# Mutating a helical minibinder against a bacterial glutaredoxin

The target is a bacterial glutaredoxin, a small protein that carries out thiol-disulfide exchange.

Target sequence: MGTQKSKQENNIKIDIYTTSSCPYCDRAKMLLKNKKAPFNELNAEDVDIRGEMVQRSGGKKSVPQIFINDEHIGGCDDLYALDREGKLDQKLGLN

Starting binder, 83 residues: SNELEEFIKELRREFKNDPKFLRKLEFYVKDPDLYEFLRDVLEFMQRMDIKELEEMAESFAKHSKFMANLFKAYAKRKKKLLQ

The two are predicted to dock like this:
């Protein structure tokens, strides 16, 4: 079923855990913006959100942490590695 | 690399009265990995027209004020170059 460029398909869920002073969060967000992939930003400065991040990631305490359709991708380097391997577009439903 | 240094000089001038922005900019400049990230961002911005740059700045406004300001500043730079 065709997804038009003017209206994005809403079946891809992206969650990114960040803090306000996080350069690698900026870097991860830039990649997602370049892909035109909307994401939900979760502020891990909040203790409850930080706890959720740690639980969902199996113990990761650093930001960013990225989830695509509830699958844990990892941090900034992991997101970029997927893109370099040619696998990110598939996970984002773009190819 | 000269174009990135020129853009950084413009950012320092434009934001001379915003010490919070300047401190974050200098943190990026001093870290080799973040400096390379700034180079990558500049390369993306060079391929964008003014409308795209302004849309990206608006898109970043809720997610990173720093990144939004980079796109706004480059949009202004590109407007001047097209005169």
């Amino acid at each position: 079923m065709g997804t038009q460029k003017s209206k994005q398909e809403n079946n891809i869920k992206i969650d990114i855990y960040t803090t306000s002073s996080c350069p690698y969060c900026d870097r991860a967000k830039m990649l997602l913006k370049n892909k035109k992939a909307p994401f939900n930003e979760l502020n891990a400065e909040d203790v409850d959100i930080r706890g959720e991040m740690v639980q969902r990631s199996g113990g990761k305490k650093s930001v960013p942490q990225i989830f695509i359709n509830d699958e844990h991708i990892g941090g900034c380097d992991d997101l970029y590695a997927l893109d370099r391997e040619g696998k990110l577009d598939q996970k984002l439903g773009l190819n | 690399s000269n174009e990135l240094e020129e853009f950084i000089k413009e950012l320092r001038r434009e934001f001379k009265n915003d010490p919070k922005f300047l401190r974050k900019l200098e943190f990026y400049v001093k870290d080799p990995d973040l400096y390379e990230f700034l180079r990558d961002v500049l390369e993306f911005m060079q391929r964008m027209d003014i409308k795209e740059l302004e849309e990206m700045a608006e898109s970043f406004a809720k997610h990173s004020k720093f990144m939004a300001n980079l796109f706004k500043a480059y949009a202004k730079r590109k407007k001047k170059l097209l005169q």

The site centres on the target helix bearing Pro23, Tyr24, Asp26, Arg27, Lys29, Met30 and Lys33. It extends to a loop at Ser20 and Ser21, and across to Phe39 and Glu41. All structures and binding changes described here are computed, with no measurement to confirm them.

## Mutant 1: L34A/M56L

Binder Leu34, in helix 3, rests against target Pro23 and Tyr24, while Met56, in helix 4, touches target Lys33. With both replaced, predicted binding is weaker, and the starting design is kept.

Ala34 reaches only Pro23, and Leu56 has no lasting contact with the target. New polar contacts elsewhere, including a salt bridge from binder Asp40 to target Arg27, apparently do not repay the lost packing. The cost of each mutation cannot be separated.

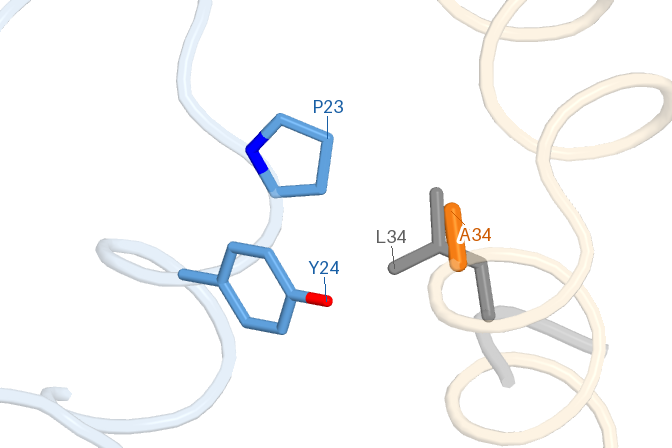
L34A beside target Pro23 and Tyr24, with the old side chain gray, the new one orange and target residues blue. Here and below, any dashes link polar atoms that lie close in one sampled model; the description keeps to bonds found in a majority of the models.

## Mutant 2: F60R/K62R

Phe60, in binder helix 4, lies across target Lys29, Met30 and Lys33, and Lys62, in the following loop, only grazes target Glu41. Computed binding goes down sharply.

No reliable bound arrangement emerges, so the new contacts are unknown. Placing a positive arginine between two target lysines is a plausible cause, although K62R may contribute.

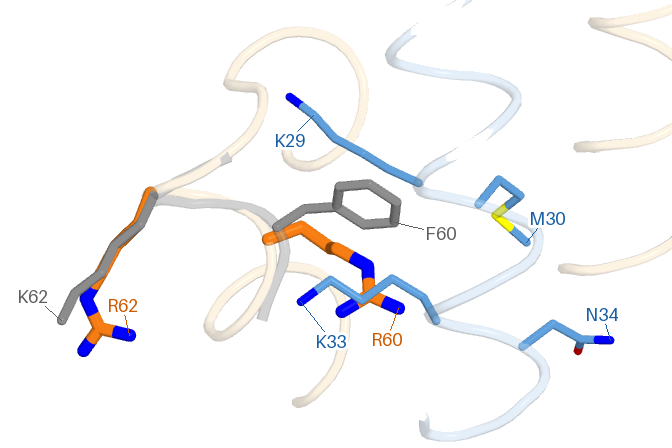
F60R/K62R shown with target Lys29, Met30, Lys33 and Asn34.

## Mutant 3: H63N

From a binder loop, His63 touches target Lys29, Phe39 and Glu41, making a backbone hydrogen bond with Lys29 and another hydrogen bond with Glu41. Asparagine here is predicted to diminish binding.

Asn63 still meets and hydrogen-bonds to Glu41 but loses Lys29 and Phe39. This suggests that contact with Glu41 alone cannot replace the ring's wider coverage.

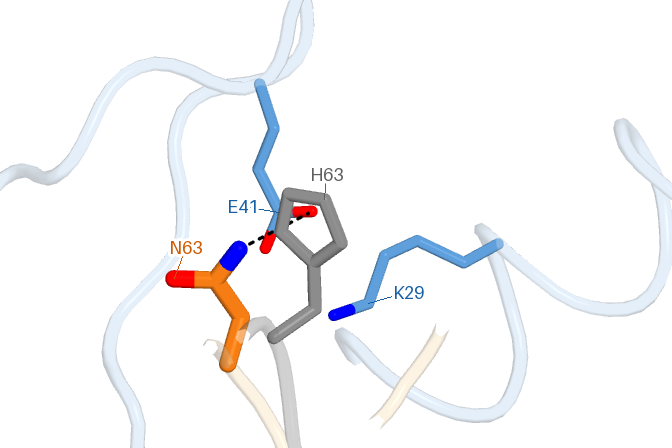
H63N near target Lys29 and Glu41.

## Mutant 4: F37Y

Binder Phe37, in helix 3, sits against target Asp26, Arg27 and Met30. Tyrosine adds just a hydroxyl to its ring. The change is predicted to be severely damaging.

The binder can no longer be placed on the target with confidence. One reading is that the ring fits snugly, leaving an added hydroxyl without room or a hydrogen-bond partner.

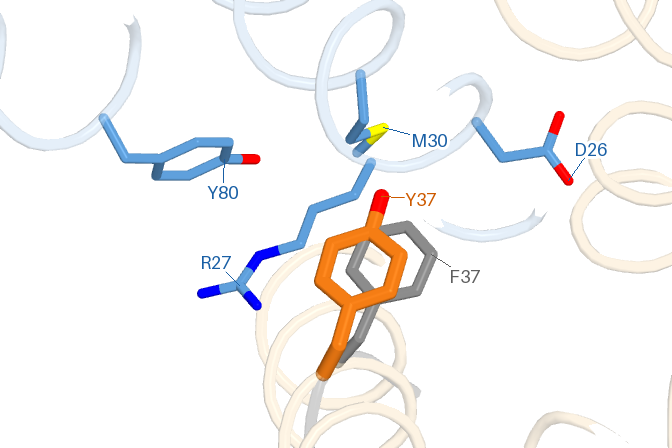
F37Y among target Asp26, Arg27, Met30 and Tyr80.

## Mutant 5: L34E

Glutamate replaces binder Leu34, which covers target Pro23 and Tyr24. Computed binding goes down.

Glu34 forms a salt bridge with target Arg27, and binder Asp33 gains a backbone hydrogen bond with the same residue, but position 34 leaves both rings. Nonpolar cover here seems worth more than the new charge pair.

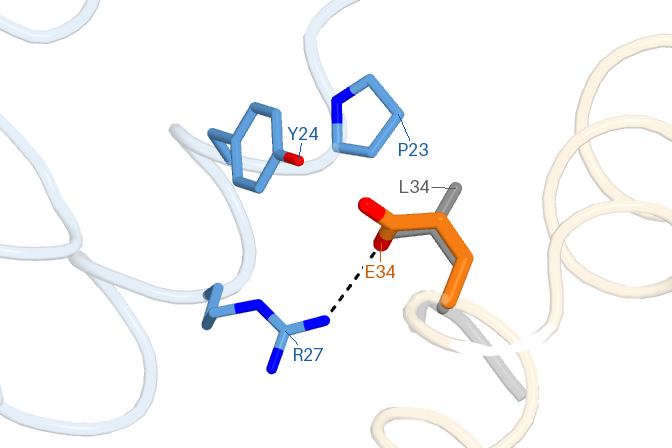
L34E with target Pro23, Tyr24 and Arg27.

## Mutant 6: F37Y/S59E

Tyrosine again replaces binder Phe37, next to target Asp26, Arg27 and Met30. In helix 4, glutamate replaces Ser59, which touches and hydrogen-bonds to target Lys33. Predicted binding is far weaker.

The modelled complex is too uncertain to assign contacts. Because F37Y alone has a similar effect, this says little about Glu59.

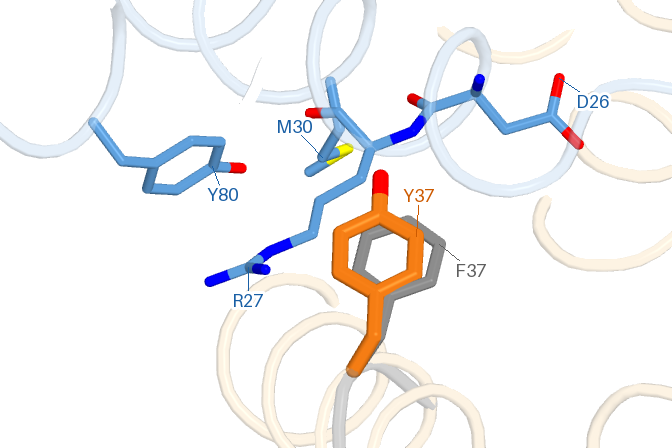
The F37Y mutation beside target Asp26, Arg27, Met30 and Tyr80.

## Mutant 7: F37N/S59E

The same change at binder Ser59, beside target Lys33, now accompanies asparagine in place of the Phe37 ring. This pair is predicted to diminish binding greatly, and the starting sequence remains the best design so far.

Again there is no dependable bound structure. A small polar amide probably cannot cover target Asp26, Arg27 and Met30 as the ring does, though Glu59 may share responsibility.

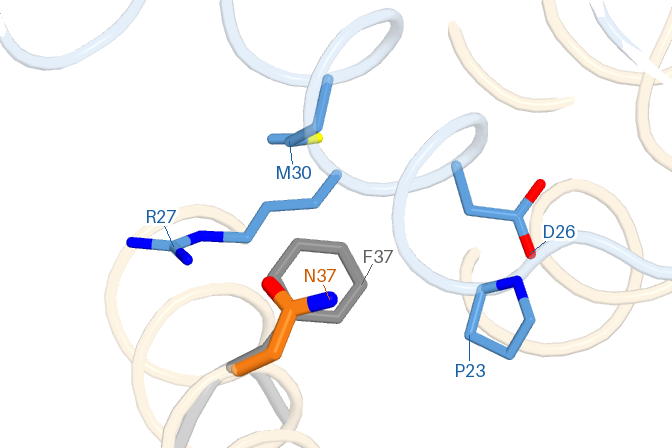
F37N shown with target Pro23, Asp26, Arg27 and Met30.

## Mutant 8: F60W

Binder Phe60, lying on target Lys29, Met30 and Lys33, becomes tryptophan. Predicted binding is stronger, making this the best design so far, and F60W is carried forward.

Trp60 keeps the same partners, and its broader ring probably covers the methionine and the lysines' hydrocarbon stems more fully. Elsewhere, binder Lys24 gains a hydrogen bond to the backbone of target Ser20. Binder Met56 leaves Lys33, and His63 loses its packing against Glu41 while keeping the hydrogen bond.

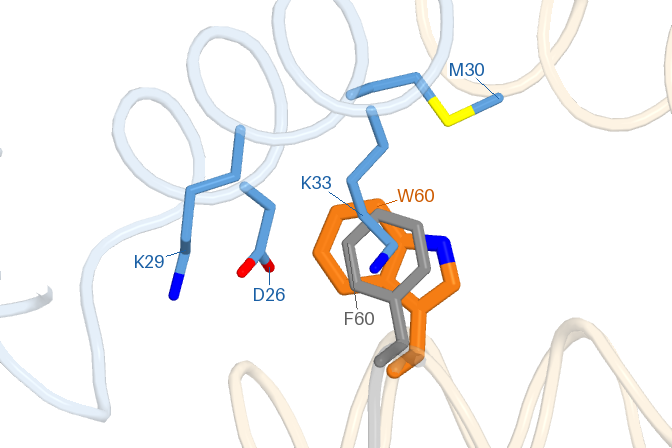
F60W against target Asp26, Lys29, Met30 and Lys33.

## Mutant 9: K24N/F37Q

Lys24, in binder helix 2, forms a salt bridge with target Asp26, hydrogen-bonds to the Ser20 backbone and touches Ser21 and Pro23. Binder Phe37 covers target Asp26, Arg27 and Met30. With amides at both positions, computed binding goes down.

Asn24 makes only a hydrogen bond to Ser21, Gln37 touches only Arg27, and binder Tyr28 loses its hydrogen bond to Asp26. Reduced contact with Asp26 and Met30 likely explains the drop, to which either mutation could contribute.

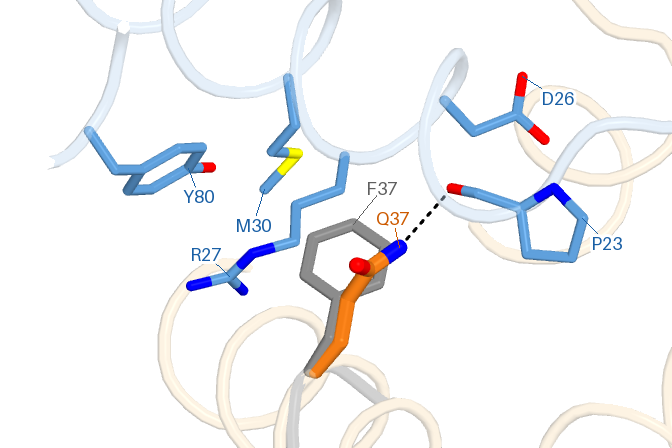
F37Q near target Pro23, Asp26, Arg27 and Met30.

## Mutant 10: F37Y/M67R

Binder Phe37 and Met67, the latter in helix 5, both touch target Asp26. Changing them to tyrosine and arginine is predicted to be highly damaging.

The binder's placement is unreliable, so any pairing of Arg67 with Asp26 cannot be judged. Tyr37 is the likeliest cause, given its effect alone in mutant 4.

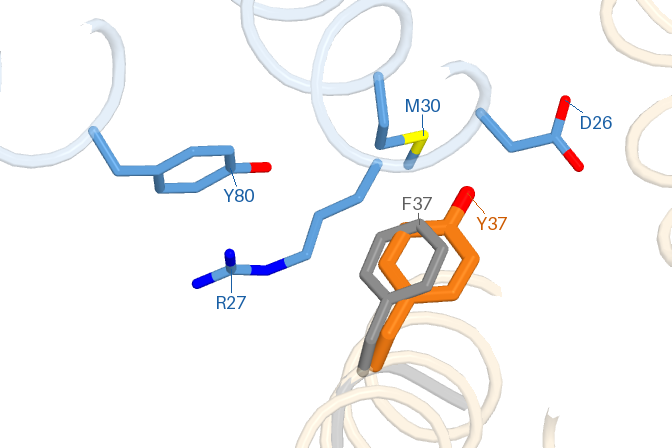
F37Y in the neighbourhood of target Asp26, Arg27, Met30 and Tyr80.

## Mutant 11: S59D/W60F

Binder Ser59, hydrogen-bonded to target Lys33, becomes aspartate, and Trp60, over target Lys29, Met30 and Lys33, returns to phenylalanine. Predicted binding is weaker.

Asp59 touches Lys33 and makes a backbone hydrogen bond with it, but no salt bridge appears. Phe60 keeps the same partners with a smaller ring. Undoing F60W could account for the loss, leaving the aspartate's own effect unclear.

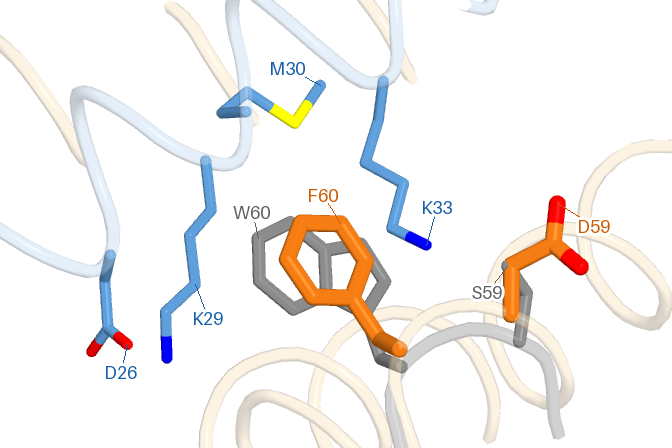
S59D/W60F with target Asp26, Lys29, Met30 and Lys33.

## Mutant 12: F27M/D33E

Phe27, in binder helix 2, rests on target Pro23, and Asp33, in helix 3, merely brushes target Tyr24. Computed binding goes up by a large margin. Both mutations join F60W in the best design so far.

Met27 keeps the Pro23 contact. Glu33 lies against Tyr24, hydrogen-bonds to it and forms a salt bridge with target Arg27, though it also approaches the like charge of target Asp77. Its extra methylene probably supplies the reach and, unlike L34E, it pairs with Arg27 while Leu34 stays in place. Neither mutation is tested alone, so the gain belongs to the pair.

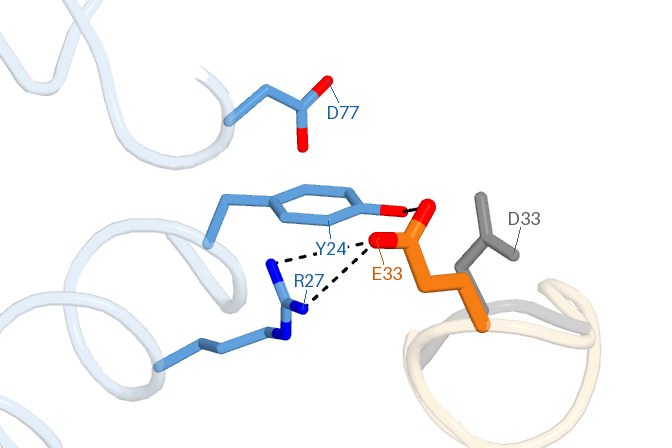
D33E beside target Tyr24, Arg27 and Asp77.

## Mutant 13: H63W

Binder His63 touches target Phe39, hydrogen-bonds to Glu41 and has a backbone hydrogen bond with Lys29. Tryptophan is predicted to be tolerated, with binding essentially unchanged, and is not carried forward.

Trp63 keeps Lys29 and Phe39 and trades the Glu41 bond for contact with target Lys33, while binder Glu33 loses its packing against Tyr24. The gains and losses appear to cancel.

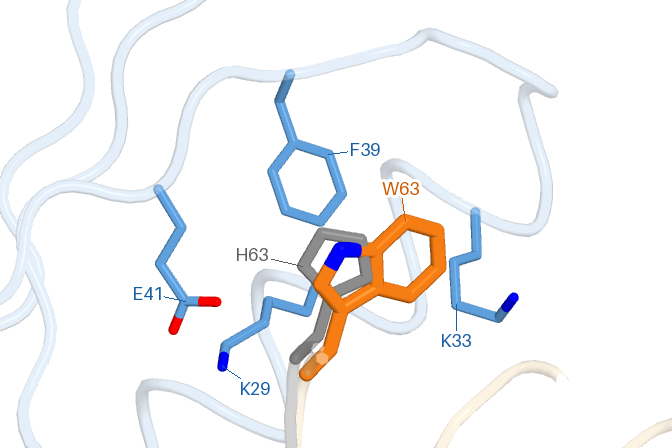
H63W among target Lys29, Lys33, Phe39 and Glu41.

## Mutant 14: L34F

Phenylalanine takes the place of binder Leu34, against target Pro23 and Tyr24. Predicted binding is much weaker.

Phe34 touches the same residues, but binder Asp31 loses a hydrogen bond to Tyr24, and Lys24 no longer rests on Ser21 and Pro23. Binder Phe44, Met56 and Phe71 gain contacts farther along the target helix. The bulkier ring may shift the binder, although these contacts do not fully explain so large a drop.

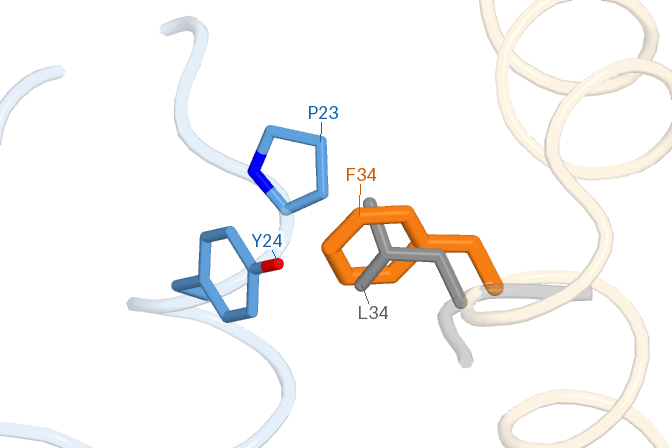
L34F next to target Pro23 and Tyr24.

## Mutant 15: K24Y/W60K

Binder Lys24 links target Ser20, Ser21, Pro23 and Asp26, while Trp60 spans target Lys29, Met30 and Lys33. Replacing both sends computed binding steeply down.

No trustworthy complex is obtained. Tyr24 cannot form the salt bridge to Asp26, and Lys60 would put a positive charge near two lysines, as Arg60 would in mutant 2. Either or both may be responsible.

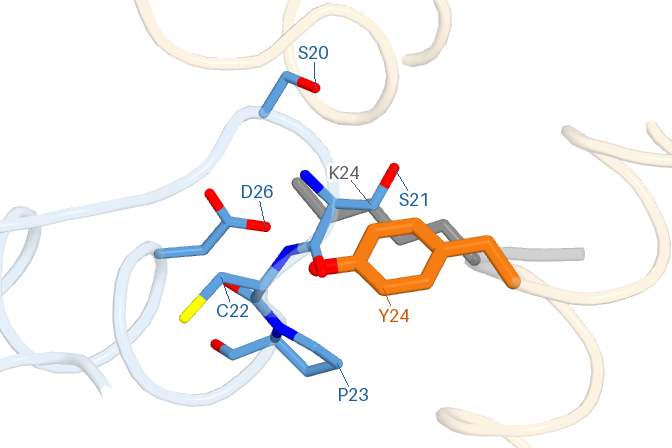
K24Y shown with target Ser20, Ser21, Cys22, Pro23 and Asp26.

## Mutant 16: W60F/H63S

Binder Trp60, on target Lys29, Met30 and Lys33, reverts to phenylalanine, and His63, beside target Lys29, Phe39 and Glu41, becomes serine. The pair is predicted to diminish binding and is not kept.

Phe60 retains its partners. Ser63 hydrogen-bonds to Lys29 and Glu41 but misses Phe39. Less ring surface is a plausible cause, despite added contacts from binder Ser59 and Phe71, and the reversion alone might suffice.

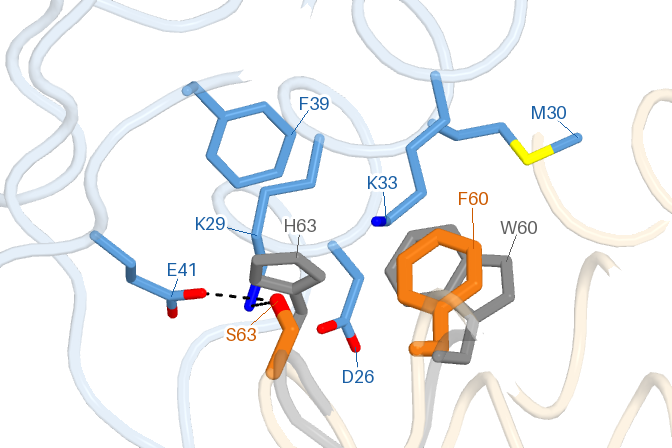
W60F/H63S with target Lys29, Met30, Lys33, Phe39 and Glu41.

## The final design and what the target favors

The best design overall is mutant 12, which carries F27M/D33E/F60W. Its predicted binding is far stronger than that of the start, and its interface is modelled with confidence.

Final sequence: SNELEEFIKELRREFKNDPKFLRKLEMYVKDPELYEFLRDVLEFMQRMDIKELEEMAESWAKHSKFMANLFKAYAKRKKKLLQ

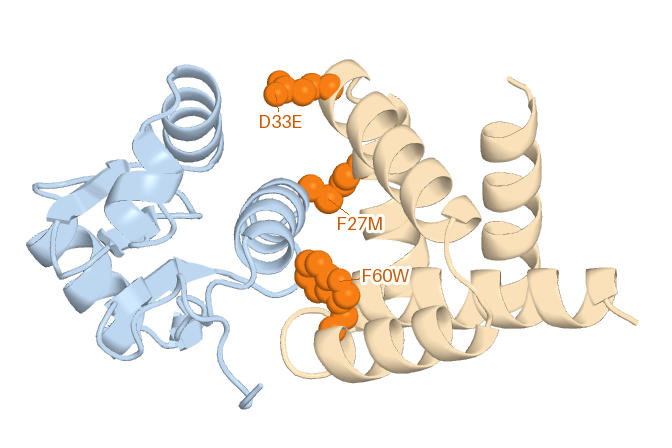
The whole final complex, with the target pale blue, the binder pale orange and the side chains of F27M/D33E/F60W as orange spheres.

The predictions favor a nonpolar core laid along the target helix. Binder position 37 does best as phenylalanine and position 60 as tryptophan, both touching target Met30. Position 34 prefers leucine over target Pro23 and Tyr24, as designs with a smaller, bulkier or charged residue there all fare worse.

Around that core, the favored design has polar side chains that reach specific partners. Binder Lys24, Tyr28 and Ser64 engage target Asp26, and binder Glu33 reaches target Tyr24 and Arg27, an arrangement favored together with Met27 on Pro23. At position 63, histidine and tryptophan serve about equally, each reaching target Lys29 and Phe39.

The predictions argue against tyrosine at binder position 37 and asparagine at 63. On the less direct evidence of paired mutations, they also disfavor amides at 37, positive charge at 60 and the loss of Lys24. New salt bridges look most useful where they leave the nonpolar core intact.